Target, the CD-NTase-associated protein 12/Pycsar effector protein TIR domain-containing protein from bacteria: MKSSDVKNVQRVLKVLYRARDLLPFLDDRKRQQAPRPENIRKVFIVHGRNDTLKVSVARLLEKVNLKPIILHEQPNLGRTIIEKFLDYSDVAFAVILLTGDDRGGPAQDPPEKYRLRARQNVILELGYFIRALGRKRVAAIYQQDVEIPSDYSGVLFIPHDESGIWQLRLAKEIRASGIRVDLNKL

Starting binder, a nanobody of 124 residues: QVQLVESGGGLVQAGGSLKVSCAASGRTSSIDIMAWFRQAPGKEREFVSGIDRDLNTEYADSVKGRFTISRDNTKNTVSLQMDSLKPEDTAVYYCAASSVISPILSDEELYSYWGQGTQVTVSS

A model of the two together, with the target as the first chain:
Amino acid sequence: MKSSDVKNVQRVLKVLYRARDLLPFLDDRKRQQAPRPENIRKVFIVHGRNDTLKVSVARLLEKVNLKPIILHEQPNLGRTIIEKFLDYSDVAFAVILLTGDDRGGPAQDPPEKYRLRARQNVILELGYFIRALGRKRVAAIYQQDVEIPSDYSGVLFIPHDESGIWQLRLAKEIRASGIRVDLNKL
Amino acid sequence: QVQLVESGGGLVQAGGSLKVSCAASGRTSSIDIMAWFRQAPGKEREFVSGIDRDLNTEYADSVKGRFTISRDNTKNTVSLQMDSLKPEDTAVYYCAASSVISPILSDEELYSYWGQGTQVTVSS
């Protein structure tokens, strides 16, 4: 087994352990509950390794008087890490950043045909917030050429463009979800 | 917008103590994370200590046990008590703040507001 194959297996195991730990917190009785009053301006940013995009989103949210939540954490398999994620996940909206952090594709394809895709932890957290907040309180921003998960139709996927149109599209989606946003501050 | 003004810097002998403070003004209700960074001549700016609105703290390894960060949410001030000072602590100390909520206070990119800095000089 090549060292890259060992690293890929270890990454998959980490994602599976995190998914297992999140399952108890995806109870249907708590799905799509309104956030507590102190959390109605909070927006969770789910991100991979691309620090520039998370900062750009955070600056946009601040401009419109929303409070960005950013968990920039090292990989960990402990329950304490899951509890920190859940402590911060009582929010009004979630923005998922789909950046080209990994390469992957069908197992039968040679590696040179693999495409850019978001980290698997980002995809797991996307699914978590869809269930916890509902599809209309979740949006994803994706970088060019990043593989987009097909199972999440109904969630708004916004291309990250150099012109900055993504900012208006994201702000409009947040407002459409019922959160007060003054678009004139853009 | 938020303005940050540092004070309390100066010259102190090695082994001594000094306290620097930072006062925030403007839209201070939006501030969540606050931190101290420092920059010595010819070096990159580095994280010293951070504190969030709930008073959770983080320290760089080089200052743990010697420096204590504190925050007064009513006065919108953050302070850094520096004890057992060493010549290598000599730097310009910058106050930083952001509306971002994060348990990782050491990530410089999270901070959108910066003060002008206050000089701390530790003589040997």

The binder reaches its site mainly through the CDR3 loop. Binder Ile101 pairs its backbone with target Pro68 and Ile70 on a strand, while other CDR3 residues meet the charged target residues Lys54, Arg59 and Glu62 on a neighbouring helix. Numbering is sequential along each chain rather than by an antibody scheme, and every substitution is in the binder. All structures and binding effects here are computed, not measured.

Evaluate p.Ser102Tyr against the starting design: better binder, worse binder, or equivalent?

Result: A far worse binder, as predicted. Binder Ser102 hydrogen-bonds to the backbone of target Ile70, whereas the tyrosine candidate finds no reliable placement. Tyrosine keeps a hydroxyl, but its ring is probably too large to sit so near the strand. The starting sequence remains the working design.

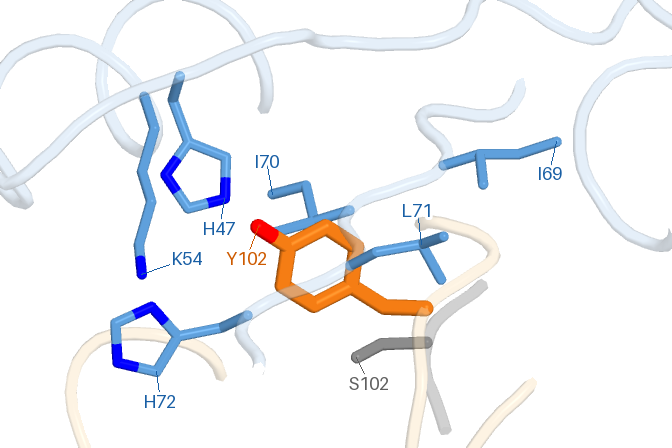
Here p.Ser102Tyr is overlaid on the earlier pose, with the old side chain gray, the new one orange and target residues, including Ile70 and His72, blue. In every panel, a dashed line is a polar contact in that particular model; the description keeps to bonds found in a majority of the models.

Does p.Ile104Asn with p.Ser112Pro weaken the interaction between the binder and the target?

Result: No, the predicted interaction tightens. Binder Asn104 rests against target His72 as isoleucine does, and its amide adds a hydrogen bond to that residue's backbone. Binder Pro112, like serine, lies against target Arg59. Elsewhere, a hydrogen bond to target Lys67 appears, while some to target Glu62 and Arg59 disappear. Neither substitution can be credited alone, and both enter the working design.

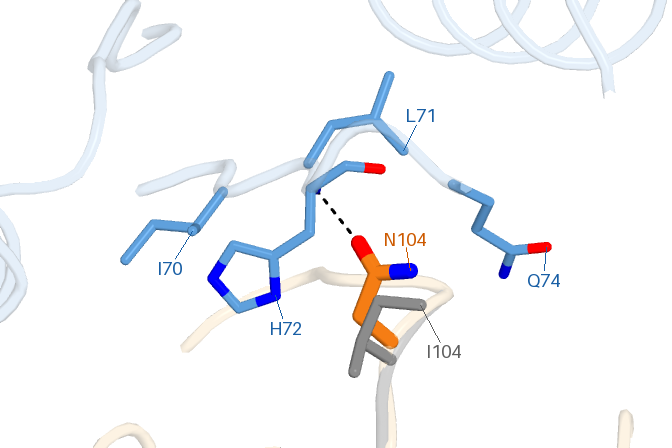
The p.Ile104Asn substitution is shown beside target Ile70, Leu71, His72 and Gln74.

Would p.Pro103Asp help or hurt the interaction with the target?

Result: It is predicted to help. Binder Pro103 sits against target Leu71 and Tyr88. Aspartate keeps the leucine contact and gives up the tyrosine, gaining a salt bridge to target Lys84 and a hydrogen bond to the backbone of target His72. Binder Asn104 loses its own bond to that backbone, but the new charge pair plausibly outweighs the losses. Asp103 is carried forward.

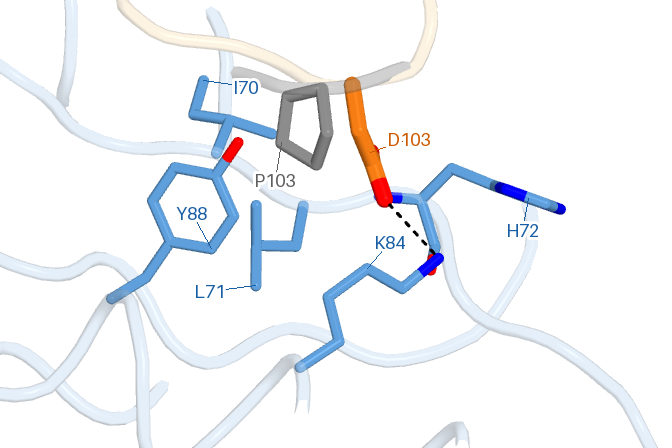
Target Leu71, His72, Lys84 and Tyr88 are drawn around p.Pro103Asp.

Is binding lost with p.Ser99Val and p.Asn104Arg?

Result: Yes, predicted binding declines steeply. Binder Ser99 hydrogen-bonds to target Glu62, and binder Asn104 leans on target His72. Valine lacks the hydroxyl for that bond, and arginine brings bulk and charge. Either could be responsible, and the candidate yields no dependable structure to inspect. Neither is kept.

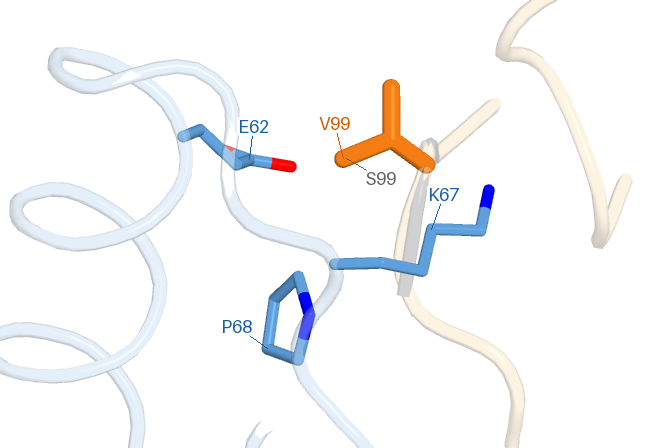
The p.Ser99Val substitution is laid onto the earlier pose near target Glu62, Lys67 and Pro68.

Do p.Ile101Tyr and p.Ser102Phe together do anything to binding at all?

Result: Yes, they greatly weaken modelled binding. Binder Ile101 nestles among target Lys42, Lys67, Ile69 and Tyr88, while binder Ser102 bonds to the strand. With both replaced, no convincing complex emerges. Aromatic rings may crowd the backbone pairing, although the earlier tyrosine result suggests that bulk at 102 could suffice. The working design stands.

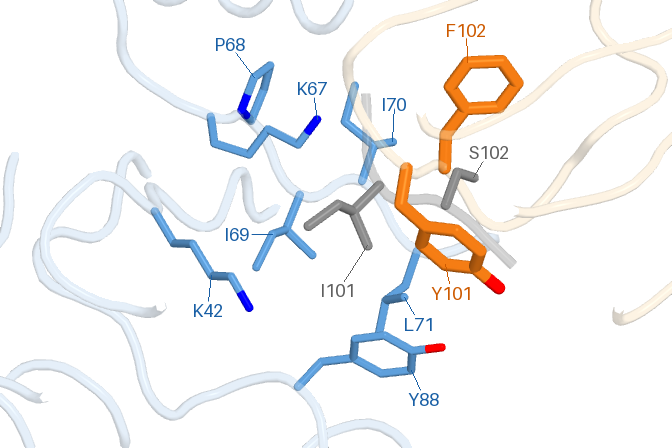
An overlay on the earlier pose shows p.Ile101Tyr and p.Ser102Phe with target Lys42, Lys67, Ile69, Ile70 and Tyr88.

Evaluate p.Ser99His with p.Pro112Ala: better binder, worse binder, or equivalent?

Result: A much worse binder by prediction, with no settled position on the target. Histidine puts a ring where a small hydroxyl meets target Glu62, and alanine removes the proline ring lying against target Arg59. Their effects cannot be separated, and both are dropped.

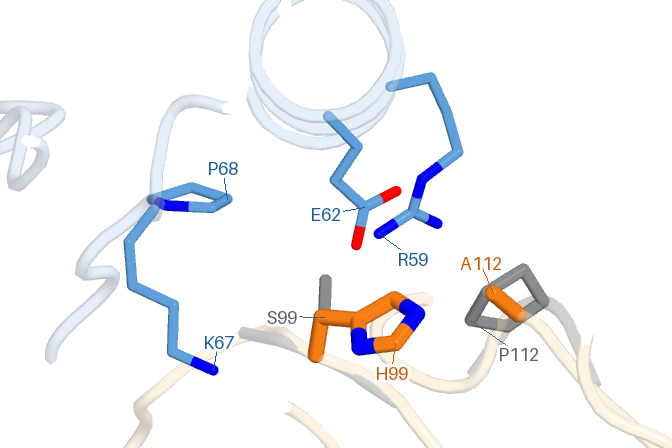
Both p.Ser99His and p.Pro112Ala appear on the earlier pose with target Arg59, Glu62, Lys67 and Pro68.

Does p.Pro112Gly weaken the interaction between the binder and the target?

Result: Yes, the computed interaction weakens sharply, and the binder's placement becomes uncertain. Glycine has no side chain to take over proline's contact with target Arg59, and it makes the backbone more flexible. Either change may matter in this version of the loop. The working design keeps Pro112.

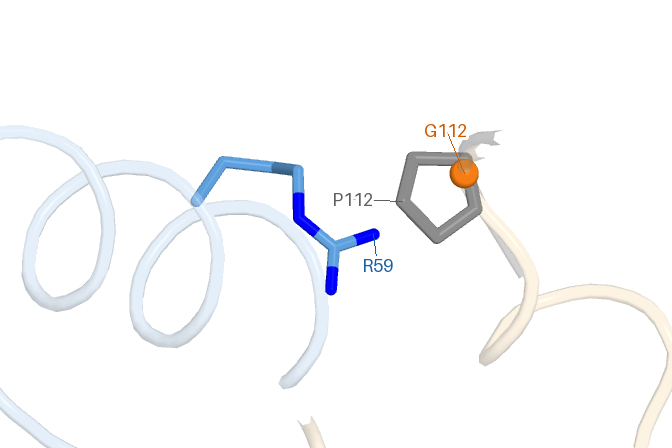
The p.Pro112Gly substitution is superimposed on the earlier pose beside target Arg59.

Would p.Ser102Thr help or hurt the interaction with the target?

Result: It helps, according to the prediction. Threonine preserves serine's hydrogen bond to the backbone of target Ile70, so the contacts do not explain the gain. Its branched side chain favors an extended backbone and might steady this stretch of CDR3. Thr102 joins the working design.

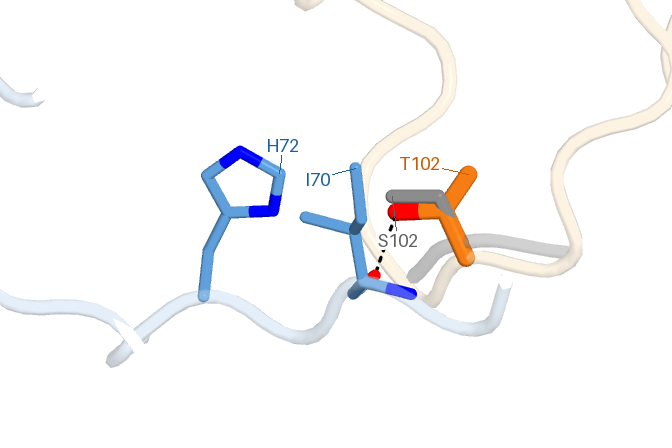
Target Ile70 and His72 are shown next to p.Ser102Thr.

Is binding lost with p.Asp107Glu, p.Glu109Gly and p.Pro112Gly?

Result: No, predicted binding improves. Binder Glu107 retains aspartate's salt bridge to target Lys54 and hydrogen bond to target His72, though it lies near the like charge of target Asp51. Binder Glu109 only grazes the helix, whereas Gly109 bonds through its backbone to target Arg59. Binder Gly112 makes little contact. Elsewhere, binder Ser98 gains hydrogen bonds to target Arg59 and Glu62, binder Arg27 settles against target Asn65, and binder Leu110 leaves target Ile70.

Since p.Pro112Gly alone fares badly in an earlier design, its effect seems to depend on the surrounding loop. All three substitutions are carried forward, with none individually credited.

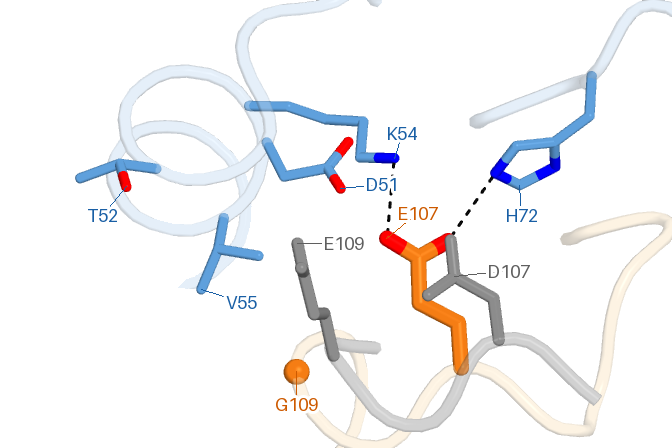
The p.Asp107Glu and p.Glu109Gly substitutions are drawn with target Asp51, Lys54, Val55 and His72.

Do p.Asp103Glu, p.Tyr111Pro and p.Gly112Glu do anything to binding at all?

Result: Yes, they are predicted to weaken it severely, leaving no trustworthy pose. In the working design, binder Asp103 engages target Leu71, His72, Gln74 and Lys84, and a longer acid may not fit that network. Binder Tyr111 and Gly112 only brush target Arg59, but proline could distort the loop and Glu112 could repel target Glu62. None is adopted.

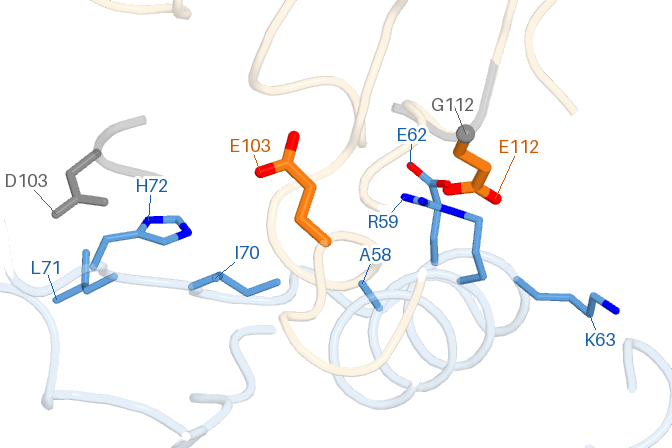
An overlay on the earlier pose places p.Asp103Glu and p.Gly112Glu among target Arg59, Glu62, Leu71 and His72.

Evaluate p.Tyr111Arg: better binder, worse binder, or equivalent?

Result: A far worse predicted binder, without a well-defined complex. The faint contact between binder Tyr111 and target Arg59 hardly explains so large an effect. The new arginine may repel the target's, or the aromatic ring may support the loop's shape. Tyr111 stays.

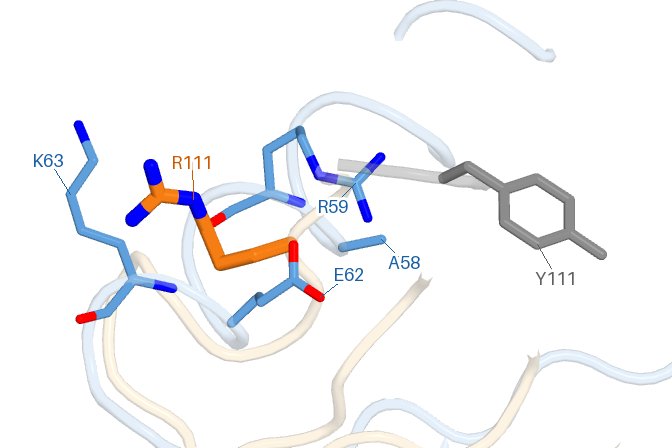
The p.Tyr111Arg substitution is set on the earlier pose near target Ala58, Arg59, Glu62 and Lys63.

Do p.Ser30Asp, p.Ser99Asp and p.Ile101Trp weaken the interaction between the binder and the target?

Result: Yes, the modelled interaction is much weaker, and no clear binding mode remains. Binder Ser30 in CDR1 only skims target Lys67, making the other substitutions likelier causes. Aspartate at 99 would face the negative charge of target Glu62, and tryptophan may overfill isoleucine's place beside target Ile69 and Tyr88. The working design is unchanged.

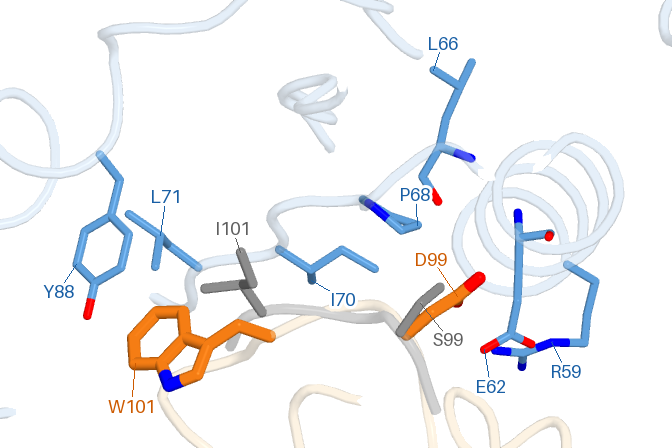
Both p.Ile101Trp and p.Ser99Asp are overlaid on the earlier pose with target Glu62, Leu66, Pro68, Ile70 and Tyr88.

Would p.Leu55Gly, p.Asp103His and p.Glu107Asp help or hurt the interaction with the target?

Result: They are expected to hurt it badly, and the candidate cannot be placed reliably. Binder Leu55 in CDR2 has no lasting target contact, and aspartate at 107 pairs with target Lys54 in earlier designs. Suspicion therefore falls on binder His103, which forfeits the salt bridge to target Lys84, although this candidate does not isolate it. All three are set aside.

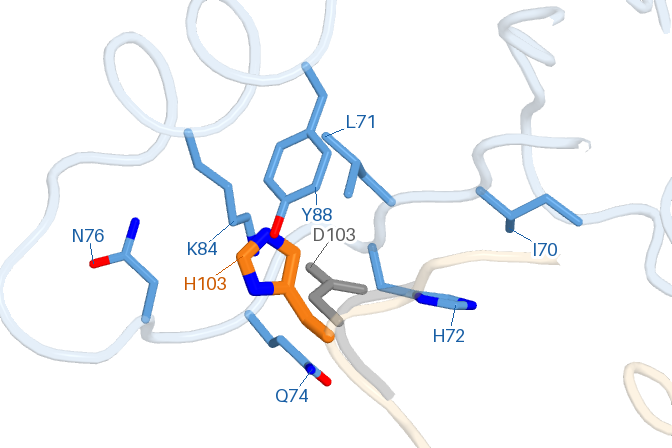
The p.Asp103His substitution appears on the earlier pose with target Leu71, His72, Gln74 and Lys84.

Is binding lost with p.Ser99Thr and p.Thr102Ile?

Result: Yes, computed binding falls a long way. Binder Thr99 still bonds to target Glu62 but swaps serine's bond to target Leu66 for one to target Lys67. Binder Ile102 touches target Ile70 yet lacks threonine's hydroxyl to bond with its backbone. Binder Ser98 also loses its bonds to target Arg59 and Glu62. New packing by binder Leu110 against target Val55 and Ile70 apparently cannot compensate. Neither substitution is retained.

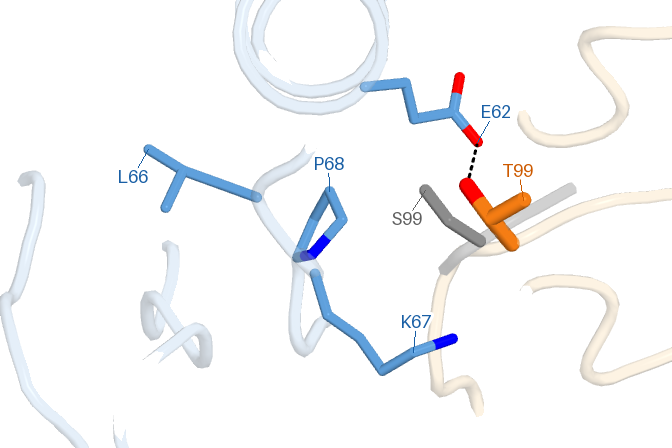
Target Glu62, Leu66, Lys67 and Pro68 are drawn around p.Ser99Thr.

Does p.Gly109Lys do anything to binding at all?

Result: Yes, it greatly weakens predicted binding. The backbone hydrogen bond from binder Gly109 to target Arg59 disappears, and lysine makes only glancing contact with target Asp51, Val55 and Arg59. Binder Tyr113 comes away from target Glu62, although binder Asn104 gains a bond to target His72. A long, positive side chain probably sits poorly near the target's arginine. Gly109 stays.

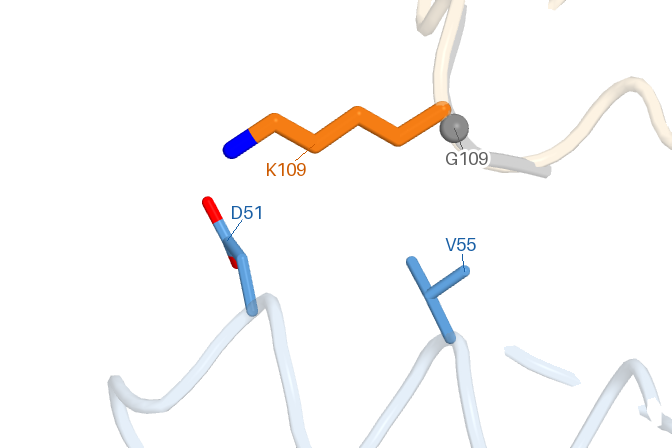
The p.Gly109Lys substitution is shown beside target Asp51 and Val55.

The best design overall carries p.Ser102Thr, p.Pro103Asp, p.Ile104Asn, p.Asp107Glu, p.Glu109Gly and p.Ser112Gly. It is predicted to bind far better than the start, with a confidently modelled interface.

Final sequence: QVQLVESGGGLVQAGGSLKVSCAASGRTSSIDIMAWFRQAPGKEREFVSGIDRDLNTEYADSVKGRFTISRDNTKNTVSLQMDSLKPEDTAVYYCAASSVITDNLSEEGLYGYWGQGTQVTVSS

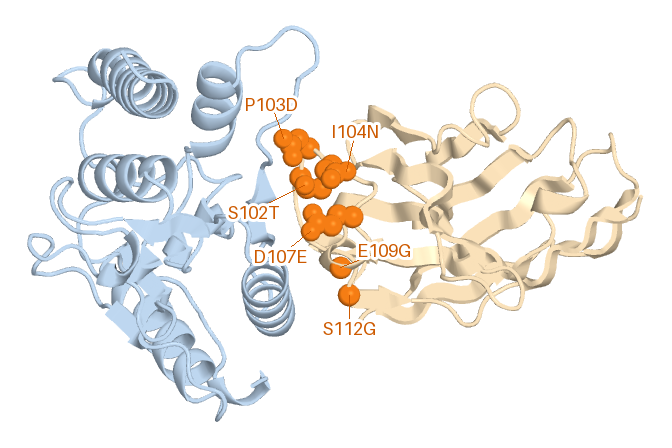
The whole final complex shows the target in pale blue and the binder in pale orange, with side chains that differ from the start as orange spheres.

For this target, the predictions favor a CDR3 that pairs with the strand at target Pro68 to Ile70. Binder Val100 and Ile101 supply aliphatic packing, flanked by small hydroxyl side chains: serine at 99 for target Glu62, and preferably threonine at 102 for the backbone of target Ile70. Aspartate at 103 reaches target Lys84 and His72. Binder Thr102 and Asp103 are the gains demonstrated by single substitutions.

Around this core, the favored design has asparagine at 104 against target His72, an acid at 107 for target Lys54, and binder Ser98 and the backbone of Gly109 and Leu110 holding target Arg59. Binder Arg27 adds a CDR1 link to target Asn65.

The predictions disfavor aromatic bulk at 102, lysine at 109 and arginine in place of Tyr111. On evidence from combined substitutions only, they also argue against replacing Ser99 or Asp103, enlarging Ile101, or removing the hydroxyl at 102. Position 112 has no fixed preference and is best judged together with the rest of the loop.